The target is a bacterial MOSC domain-containing protein.

Target sequence: MQEQERAEITIEKGITGDLRGSQAGRQITILCESSWQNTCDEVNTELPWTTRRVNLLVDGVEFGEGDVGKTIRIGEVRLEITQETYPCSLMDKQHQGLRDALTPKWRGGVCCNVLSAGSIQVGDRVEID

Starting antibody Fv, with heavy (HC) and light (LC) chains each numbered sequentially: VH: QVQLRESGPGLVKPSQTLSLTCTVSGDSVNKGNVIWNWIRQRPGRGLEWIGYILNGEFINYNPSLRSRIAISLETAKNQLSLRLSSVSAADTAIYYCARETLIIREEESTLAIEFWGQGTLVTVSS VL: DIQMTQSPSSLSASVGDRVTITCRASHNIRNDLNWYQQKPGKAPKLLIYAASNLQSGVPSRFSGSGSRTDFTLTISSLQPEDFAAYYCQQDDSRSDTFGQGTRLEIK

Predicted complex (target, then binder):
């Protein structure tokens, strides 16, 4: 997975080019930078966040079960949090213990539906209602 | 369509190195989050996992064979390679390359080996 | 190391029979268990993934169940084309360990 500076988000397909983006309940996946750092600290290694294979990395917010149904705003884009993103065994194929380290406290990230489309870029402000 | 085909010598002498290639068509061996596996089946025996390479970077081998295995990708030729050193008659088998992929499910994905080559027989004999 | 033990190692049955094959893991593998069918002279074919999910194109007479350490593949009404070897495989760890296999023969 390669990092990108900009992305186009659509109601129909999530991030342009993402094979999972049309799947209801899981159009966009978001990882919190603090969660990723805590995970890497727990397994005592430094891995790029793209190891998690989520669409967006965000800073300054954290997610939990109480946030289901809330809206994430990034410019004109609106995303509805639907559930946590469950880690699977692909995580351990990359580093032993990574799956378990991602499991508590929704560290693995959240899944979202797209409520409104738009363009986003690195550095955009992220807010939760 | 993704297709995999194993190739290499059909006969290898004891103590030599077995070298196989798997040619991939219809997709790139350098595709992210795809796990490339080697699996063998000795005569009259079941399937035995040899090892994998993931993202060209993460490698793991069957502990019973680890000291003798090297798996790599040759991206210029779109190939997966297996080397098995110091072979004996016990290494006579059909060798498969296989692609392990994420099967996308509603809320979580899972791994399974969806694509298999047809297999190639390697005989170790003097 | 996670060991996978299949039972039985071979089995004879008639067309129309209900067939059950079991697979036991030495450790808790959640639902990270796949089932494969291998016909003579052919490469293995994925039947069931994540313990109970049918792969596309697999007949509904095949089903899988179980979790943690004990798993079952069931063929509800055996057909002539089901004569094959069957393998379970775990993908919970960094290894892709297979069971020893079950050879299903037609009486």
């Amino acid at each position: 997975m390669q990092e990108q500076e900009r992305a186009e988000i659509t109601i129909e397909k999530g991030i342009t080019g993402d094979l999972r983006g049309s799947q209801a309940g899981r159009q966009i996946t978001i990882l919190c930078e603090s969660s990723w750092q805590n995970t890497c600290d727990e397994v005592n290694t430094e891995l790029p966040w793209t190891t998690r294979r989520v669409n967006l990395l965000v800073d300054g917010v954290e997610f939990g079960e109480g946030d289901v149904g809330k809206t994430i705003r990034i410019g004109e884009v609106r995303l509805e949090i639907t559930q946590e993103t469950y880690p699977c065994s692909l995580m351990d194929k990359q580093h032993q213990g990574l799956r378990d380290a991602l499991t508590p406290k929704w560290r693995g990230g959240v899944c979202c539906n797209v409520l409104s489309a738009g363009s986003i870029q690195v550095g955009d402000r992220v807010e939760i209602d | 369509q993704v297709q995999l085909r194993e190739s290499g010598p059909g006969l290898v002498k004891p103590s030599q190195t077995l070298s196989l290639t798997c040619t991939v068509s219809g997709d790139s061996v350098n595709k992210g989050n795809v796990i490339w596996n080697w699996i063998r089946q000795r005569p009259g025996r079941g399937l035995e996992w040899i090892g994998y390479i993931l993202n060209g970077e993460f490698i793991n081998y069957n502990p019973s064979l680890r000291s003798r295995i090297a798996i790599s990708l040759e991206t210029a030729k779109n190939q997966l390679s297996l080397r098995l050193s110091s072979v004996s008659a016990a290494d006579t088998a059909i060798y498969y390359c296989a692609r392990e992929t994420l099967i996308i499910r509603e809320e979580e994905s899972t791994l399974a080996i969806e694509f298999w080559g047809q297999g190639t027989l390697v005989t170790v004999s003097s | 190391d996670i060991q996978m033990t299949q039972s039985p190692s071979s089995l004879s049955a008639s067309v129309g029979d209900r067939v059950t094959i079991t697979c036991r893991a030495s450790h808790n593998i959640r639902n990270d268990l796949n089932w494969y069918q291998q016909k003579p002279g052919k490469a293995p074919k994925l039947l069931i993934y994540a313990a109970s999910n049918l792969q596309s194109g697999v007949p509904s007479r095949f089903s899988g169940s179980g979790s943690r350490t004990d798993f079952t593949l069931t063929i509800s009404s055996l057909q002539p084309e089901d004569f094959a070897a069957y393998y379970c495989q775990q993908d919970d760890s960094r290894s892709d360990t297979f069971g020893q296999g079950t050879r299903l023969e037609i009486k």

Every structure and outcome here is computed, not measured.

## Trial 1

The changes are HC isoleucine 104 to glutamate, HC serine 109 to aspartate and LC aspartate 96 to asparagine. The old residues respectively lie against target Arg20, graze Cys88 and salt-bridge Lys93. With these changes, affinity will probably increase, and this becomes the working design. Both new CDR-H3 acids pair with target Arg20, HC Asp109 also reaches target Arg26, and LC Asn96 hydrogen-bonds target Lys93. Charge complementarity plausibly helps.

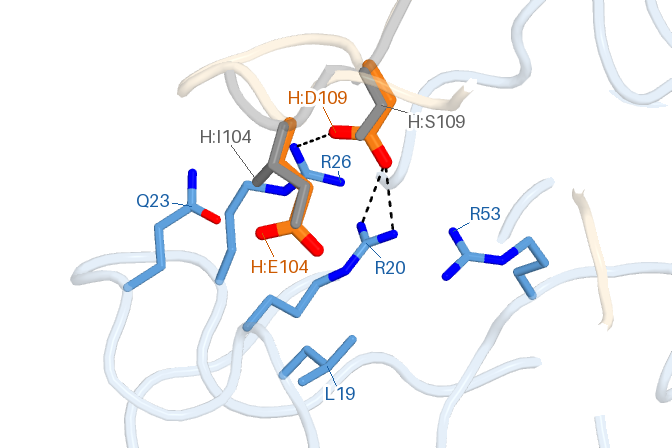
HC serine 109 to aspartate and isoleucine 104 to glutamate near target Arg20 and Arg26, with old side chains gray, new ones orange and target residues blue. Throughout, dashed lines are the polar contacts of just the one model drawn; the description keeps to bonds found in a majority of the models.

## Trial 2

LC arginine 30 goes to glycine, aspartate 91 to arginine and arginine 94 to phenylalanine. The originals respectively contact target Arg99 and Asp100, Ser89 and Lys93, and Asp92. This variant is predicted to bind far worse. No reliable complex emerges, perhaps because two salt bridges are removed and a positive charge would face target Lys93.

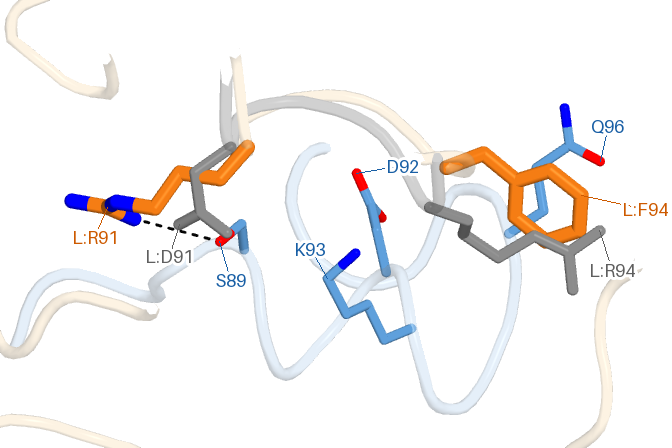
LC arginine 94 to phenylalanine and aspartate 91 to arginine near target Ser89, Asp92 and Lys93.

## Trial 3

HC phenylalanine 58 goes to leucine, HC leucine 102 to tyrosine and LC arginine 94 to serine. The originals rest against target Gln94, Arg53 and Asp92, respectively. Following these changes, modelled binding is reduced. HC Tyr102 and LC Ser94 gain hydrogen bonds to target Arg53 and Gln96, while HC Tyr52 loses one to the target Lys93 backbone. The contacts do not clearly explain the decline.

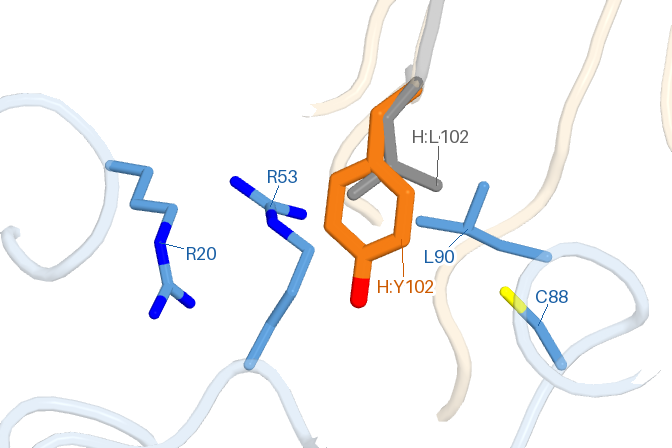
HC leucine 102 to tyrosine near target Arg53, Cys88 and Leu90.

## Trial 4

The changes are HC asparagine 33 to glycine, isoleucine 103 to leucine and glutamate 108 to lysine, plus LC aspartate 92 to asparagine. HC Asn33 touches target Arg53, HC Ile103 has no steady partner, and both acids pair with target Arg99. Predicted binding is essentially unaffected, and the working design stays. Both salt bridges disappear, suggesting they are dispensable, while HC Lys108 keeps the glutamate's contact with target Tyr86.

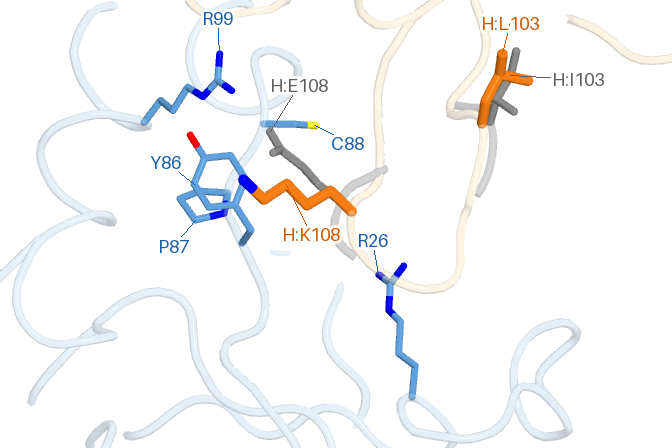
HC glutamate 108 to lysine and isoleucine 103 to leucine near target Tyr86 and Arg99.

## Trial 5

HC tyrosine 52 goes to lysine, phenylalanine 58 to isoleucine and leucine 111 to arginine. The originals cover target Leu90, Lys93 and Gln94. Compared with the working design, this binder shows a large loss of predicted affinity. It cannot be placed confidently, possibly because two new positive charges would flank target Lys93.

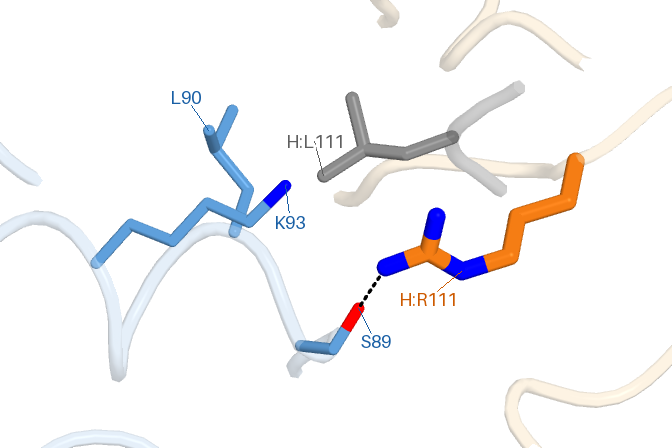
HC leucine 111 to arginine near target Ser89, Leu90 and Lys93.

## Trial 6

The changes are HC tyrosine 52 to threonine, leucine 54 to phenylalanine and glutamate 106 to isoleucine, plus LC arginine 94 to isoleucine. The first two contact target Lys93, the third grazes Gln83 and the fourth touches Asp92. Affinity will probably stay put, so none is kept. HC Thr52 loses contact, but HC Asn60 and LC Ile94 now hydrogen-bond target Lys93, which may compensate.

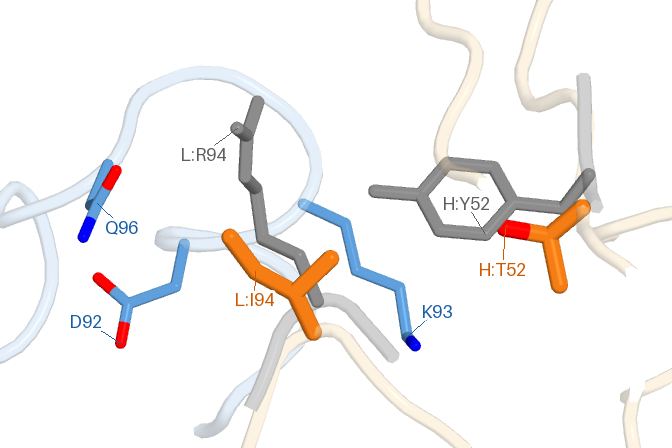
LC arginine 94 to isoleucine and HC tyrosine 52 to threonine near target Asp92 and Lys93.

## Trial 7

HC leucine 54 goes to phenylalanine, asparagine 55 to glutamine and leucine 102 to proline. The first lies against target Leu90, Lys93 and Gln94, the second brushes Gln94 and the third touches Arg53. This variant is expected to bind worse. HC Pro102 makes only glancing contact and may constrain CDR-H3, a likelier cause than HC Phe54, which was tolerated in trial 6.

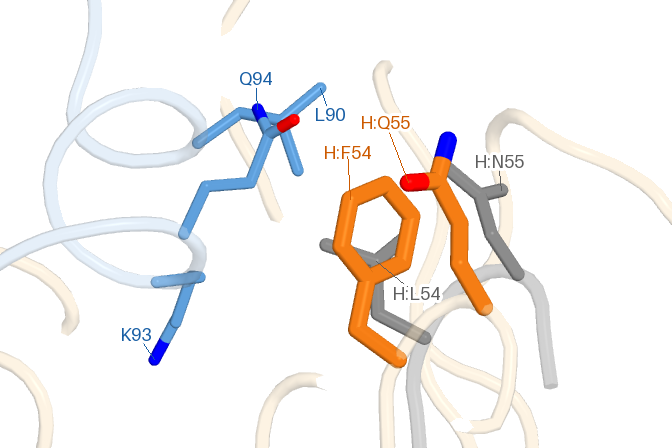
HC leucine 54 to phenylalanine and asparagine 55 to glutamine near target Leu90 and Gln94.

## Trial 8

HC leucine 111 goes to tyrosine, LC arginine 30 to threonine and LC serine 93 to tyrosine. The leucine touches target Leu90 and Lys93, the arginine pairs with Asp100, and the serine's backbone bonds to Lys93. Following these changes, computed binding is greatly reduced. No dependable pose results; two bulky rings might crowd the helix carrying target Lys93.

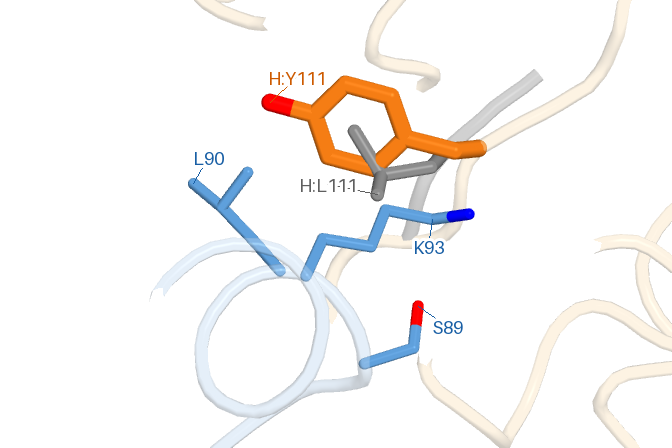
HC leucine 111 to tyrosine near target Ser89, Leu90 and Lys93.

## Trial 9

In CDR-H3, HC arginine 105 goes to asparagine, glutamate 106 to glycine and glutamate 107 to phenylalanine. The arginine makes backbone hydrogen bonds with target Gln23 and Arg26, while the glutamates skim Arg26 and Gln83. Modelled binding is about the same, and the working design stands. HC Asn105 disengages, HC Gly106 bonds to target Gln23, and HC Phe107 meets target Gly25, Arg26 and Gln83. This stretch seems adaptable.

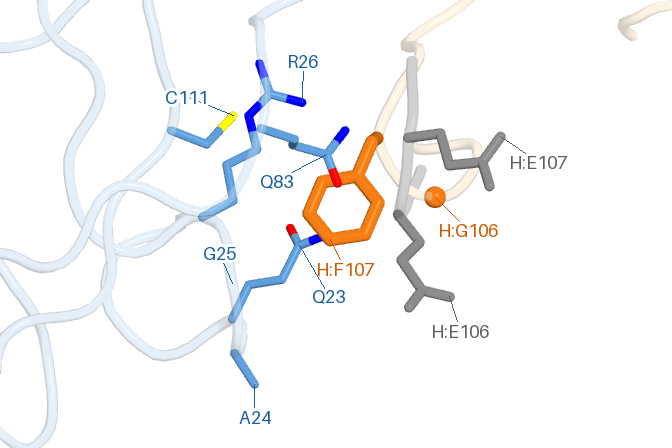
HC glutamate 107 to phenylalanine and glutamate 106 to glycine near target Gln23, Arg26 and Gln83.

## Trial 10

The HC changes are asparagine 55 to aspartate, glutamate 104 to tryptophan, glutamate 107 to phenylalanine and leucine 111 to methionine. The originals respectively brush target Gln94, pair with Arg20, skim Gln83, and touch Leu90 and Lys93. Against the working design, this binder shows a predicted gain in affinity, and all four carry forward. HC Asp55 salt-bridges target Arg53, HC Trp104 covers target Leu19 and Arg20, and HC Phe107 makes a backbone bond with target Gln83. Flexible HC Met111 stays on target Leu90. Together these apparently outweigh lost salt bridges to target Arg20 and Arg99.

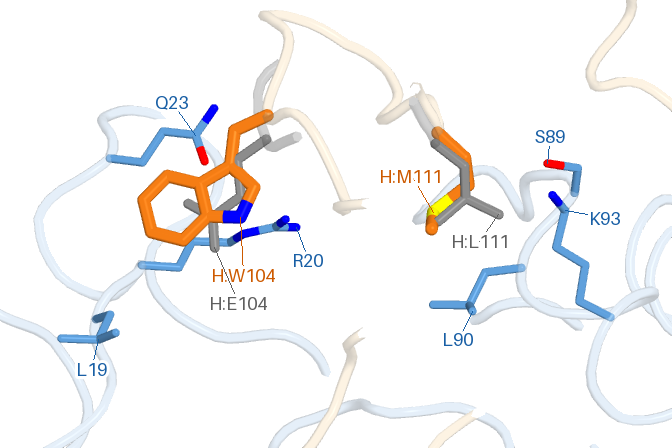
HC glutamate 104 to tryptophan and leucine 111 to methionine near target Leu19, Arg20 and Leu90.

## Trial 11

HC arginine 105 goes to histidine, phenylalanine 107 to glycine and glutamate 108 to lysine. The first two make backbone bonds, with target Gln23 and Arg26 and with Gln83, and the third touches Tyr86. Affinity will probably rise, making this the working design. HC His105 disengages, the Gln83 and Tyr86 contacts persist, and HC Trp104 shifts onto target Gln23 and Arg26. Glycine may let the loop settle differently, though no change is isolated.

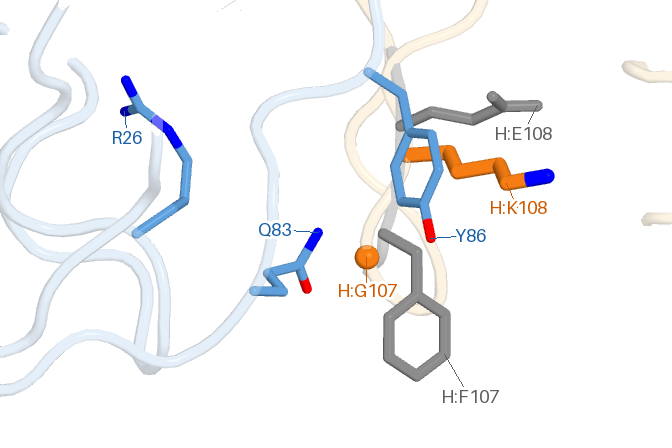
HC phenylalanine 107 to glycine and glutamate 108 to lysine near target Gln83 and Tyr86.

## Trial 12

HC glycine 107 goes to arginine, LC aspartate 32 to proline and LC arginine 94 to leucine. The originals respectively bond to target Gln83, salt-bridge Arg99, and touch Asp92 and Gln96. This variant is predicted to bind worse. HC Arg107 engages target Gln83 more fully, but LC Leu94 leaves target Asp92, and LC Pro32 forfeits the salt bridge and may distort CDR-L1.

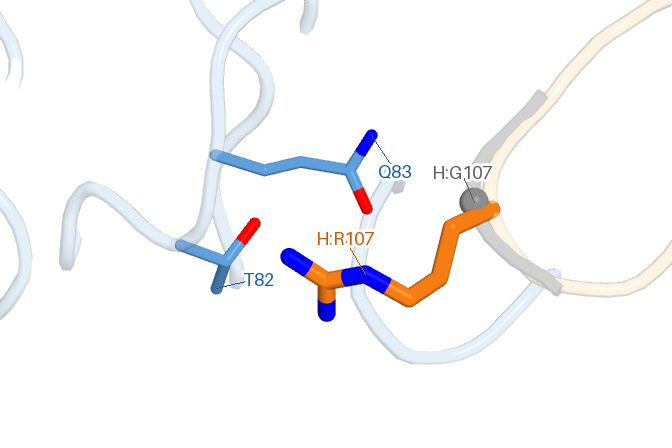
HC glycine 107 to arginine near target Thr82 and Gln83.

## Trial 13

HC leucine 54 goes to phenylalanine, LC aspartate 91 to glutamate and LC aspartate 92 to tyrosine. The leucine touches target Leu90 and Gln94, and the aspartates pair with Lys93 and Arg99, respectively. Expected binding is essentially unaltered, so nothing is kept. Both salt bridges go, but LC Glu91 still hydrogen-bonds target Ser89, and HC Phe54 reaches target Arg53, perhaps offsetting the losses.

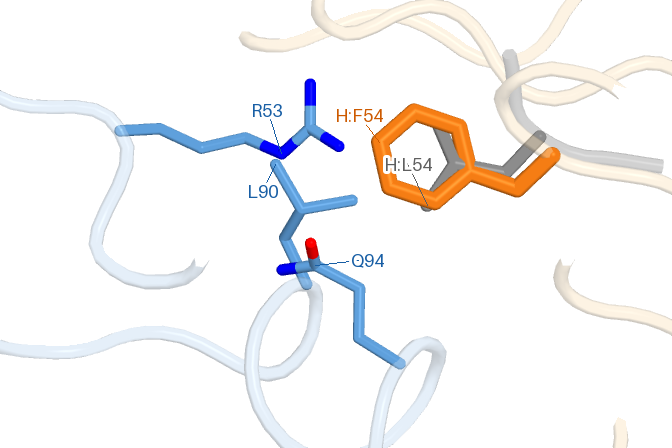
HC leucine 54 to phenylalanine near target Arg53, Leu90 and Gln94.

## Trial 14

HC tryptophan 104 goes to tyrosine, HC methionine 111 to valine and LC arginine 30 to aspartate. The originals respectively contact target Gln23 and Arg26, Leu90, and Arg99 and Asp100. Under these changes, predicted binding is worse. HC Tyr104 keeps its partners, so the likelier costs are short HC Val111 scarcely reaching target Leu90 and LC Asp30 losing the salt bridge to target Asp100.

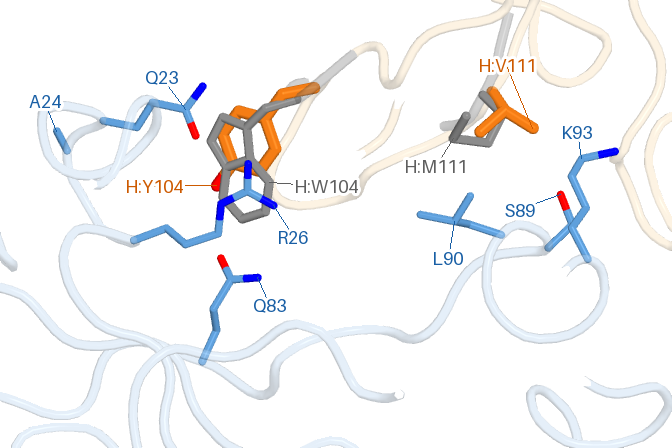
HC tryptophan 104 to tyrosine and methionine 111 to valine near target Gln23, Arg26 and Leu90.

## What the target wants

The best design comes from trial 11, includes the changes from trials 1 and 10, and is predicted to bind far better than the start.

Final sequences: VH: QVQLRESGPGLVKPSQTLSLTCTVSGDSVNKGNVIWNWIRQRPGRGLEWIGYILDGEFINYNPSLRSRIAISLETAKNQLSLRLSSVSAADTAIYYCARETLIWHEGKDTMAIEFWGQGTLVTVSS VL: DIQMTQSPSSLSASVGDRVTITCRASHNIRNDLNWYQQKPGKAPKLLIYAASNLQSGVPSRFSGSGSRTDFTLTISSLQPEDFAAYYCQQDDSRSNTFGQGTRLEIK

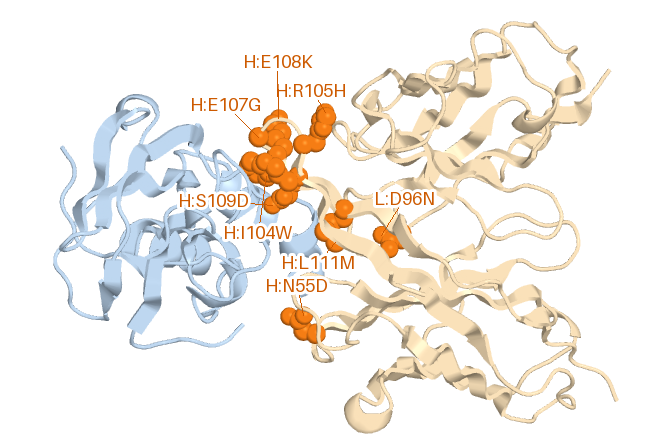
The final complex, with the target pale blue, the binder pale orange and side chains that differ from the start as orange spheres.

The predictions favor nonpolar cover for target Leu90, Lys93 and Gln94 from HC Ile35, Leu54, Phe58, Leu102 and a leucine or methionine at HC 111. Target Lys93 suits acidic or polar partners such as HC Glu100, LC Asp91 and LC Asn96. Acids at HC 55 and 109 match target Arg53 and Arg20, while HC Trp104 lies against target Gln23 and Arg26. LC Arg30 and Asp32 complement target Asp100 and Arg99, whereas LC 92 and HC 105 to 108 appear permissive.

Since changes always came in groups, the cautions are inferences. The predictions disfavor new positive charges or bulky rings at HC 111 and nearby in CDR-L3, around target Lys93, as well as proline at HC 102 or LC 32 and replacing LC Arg30.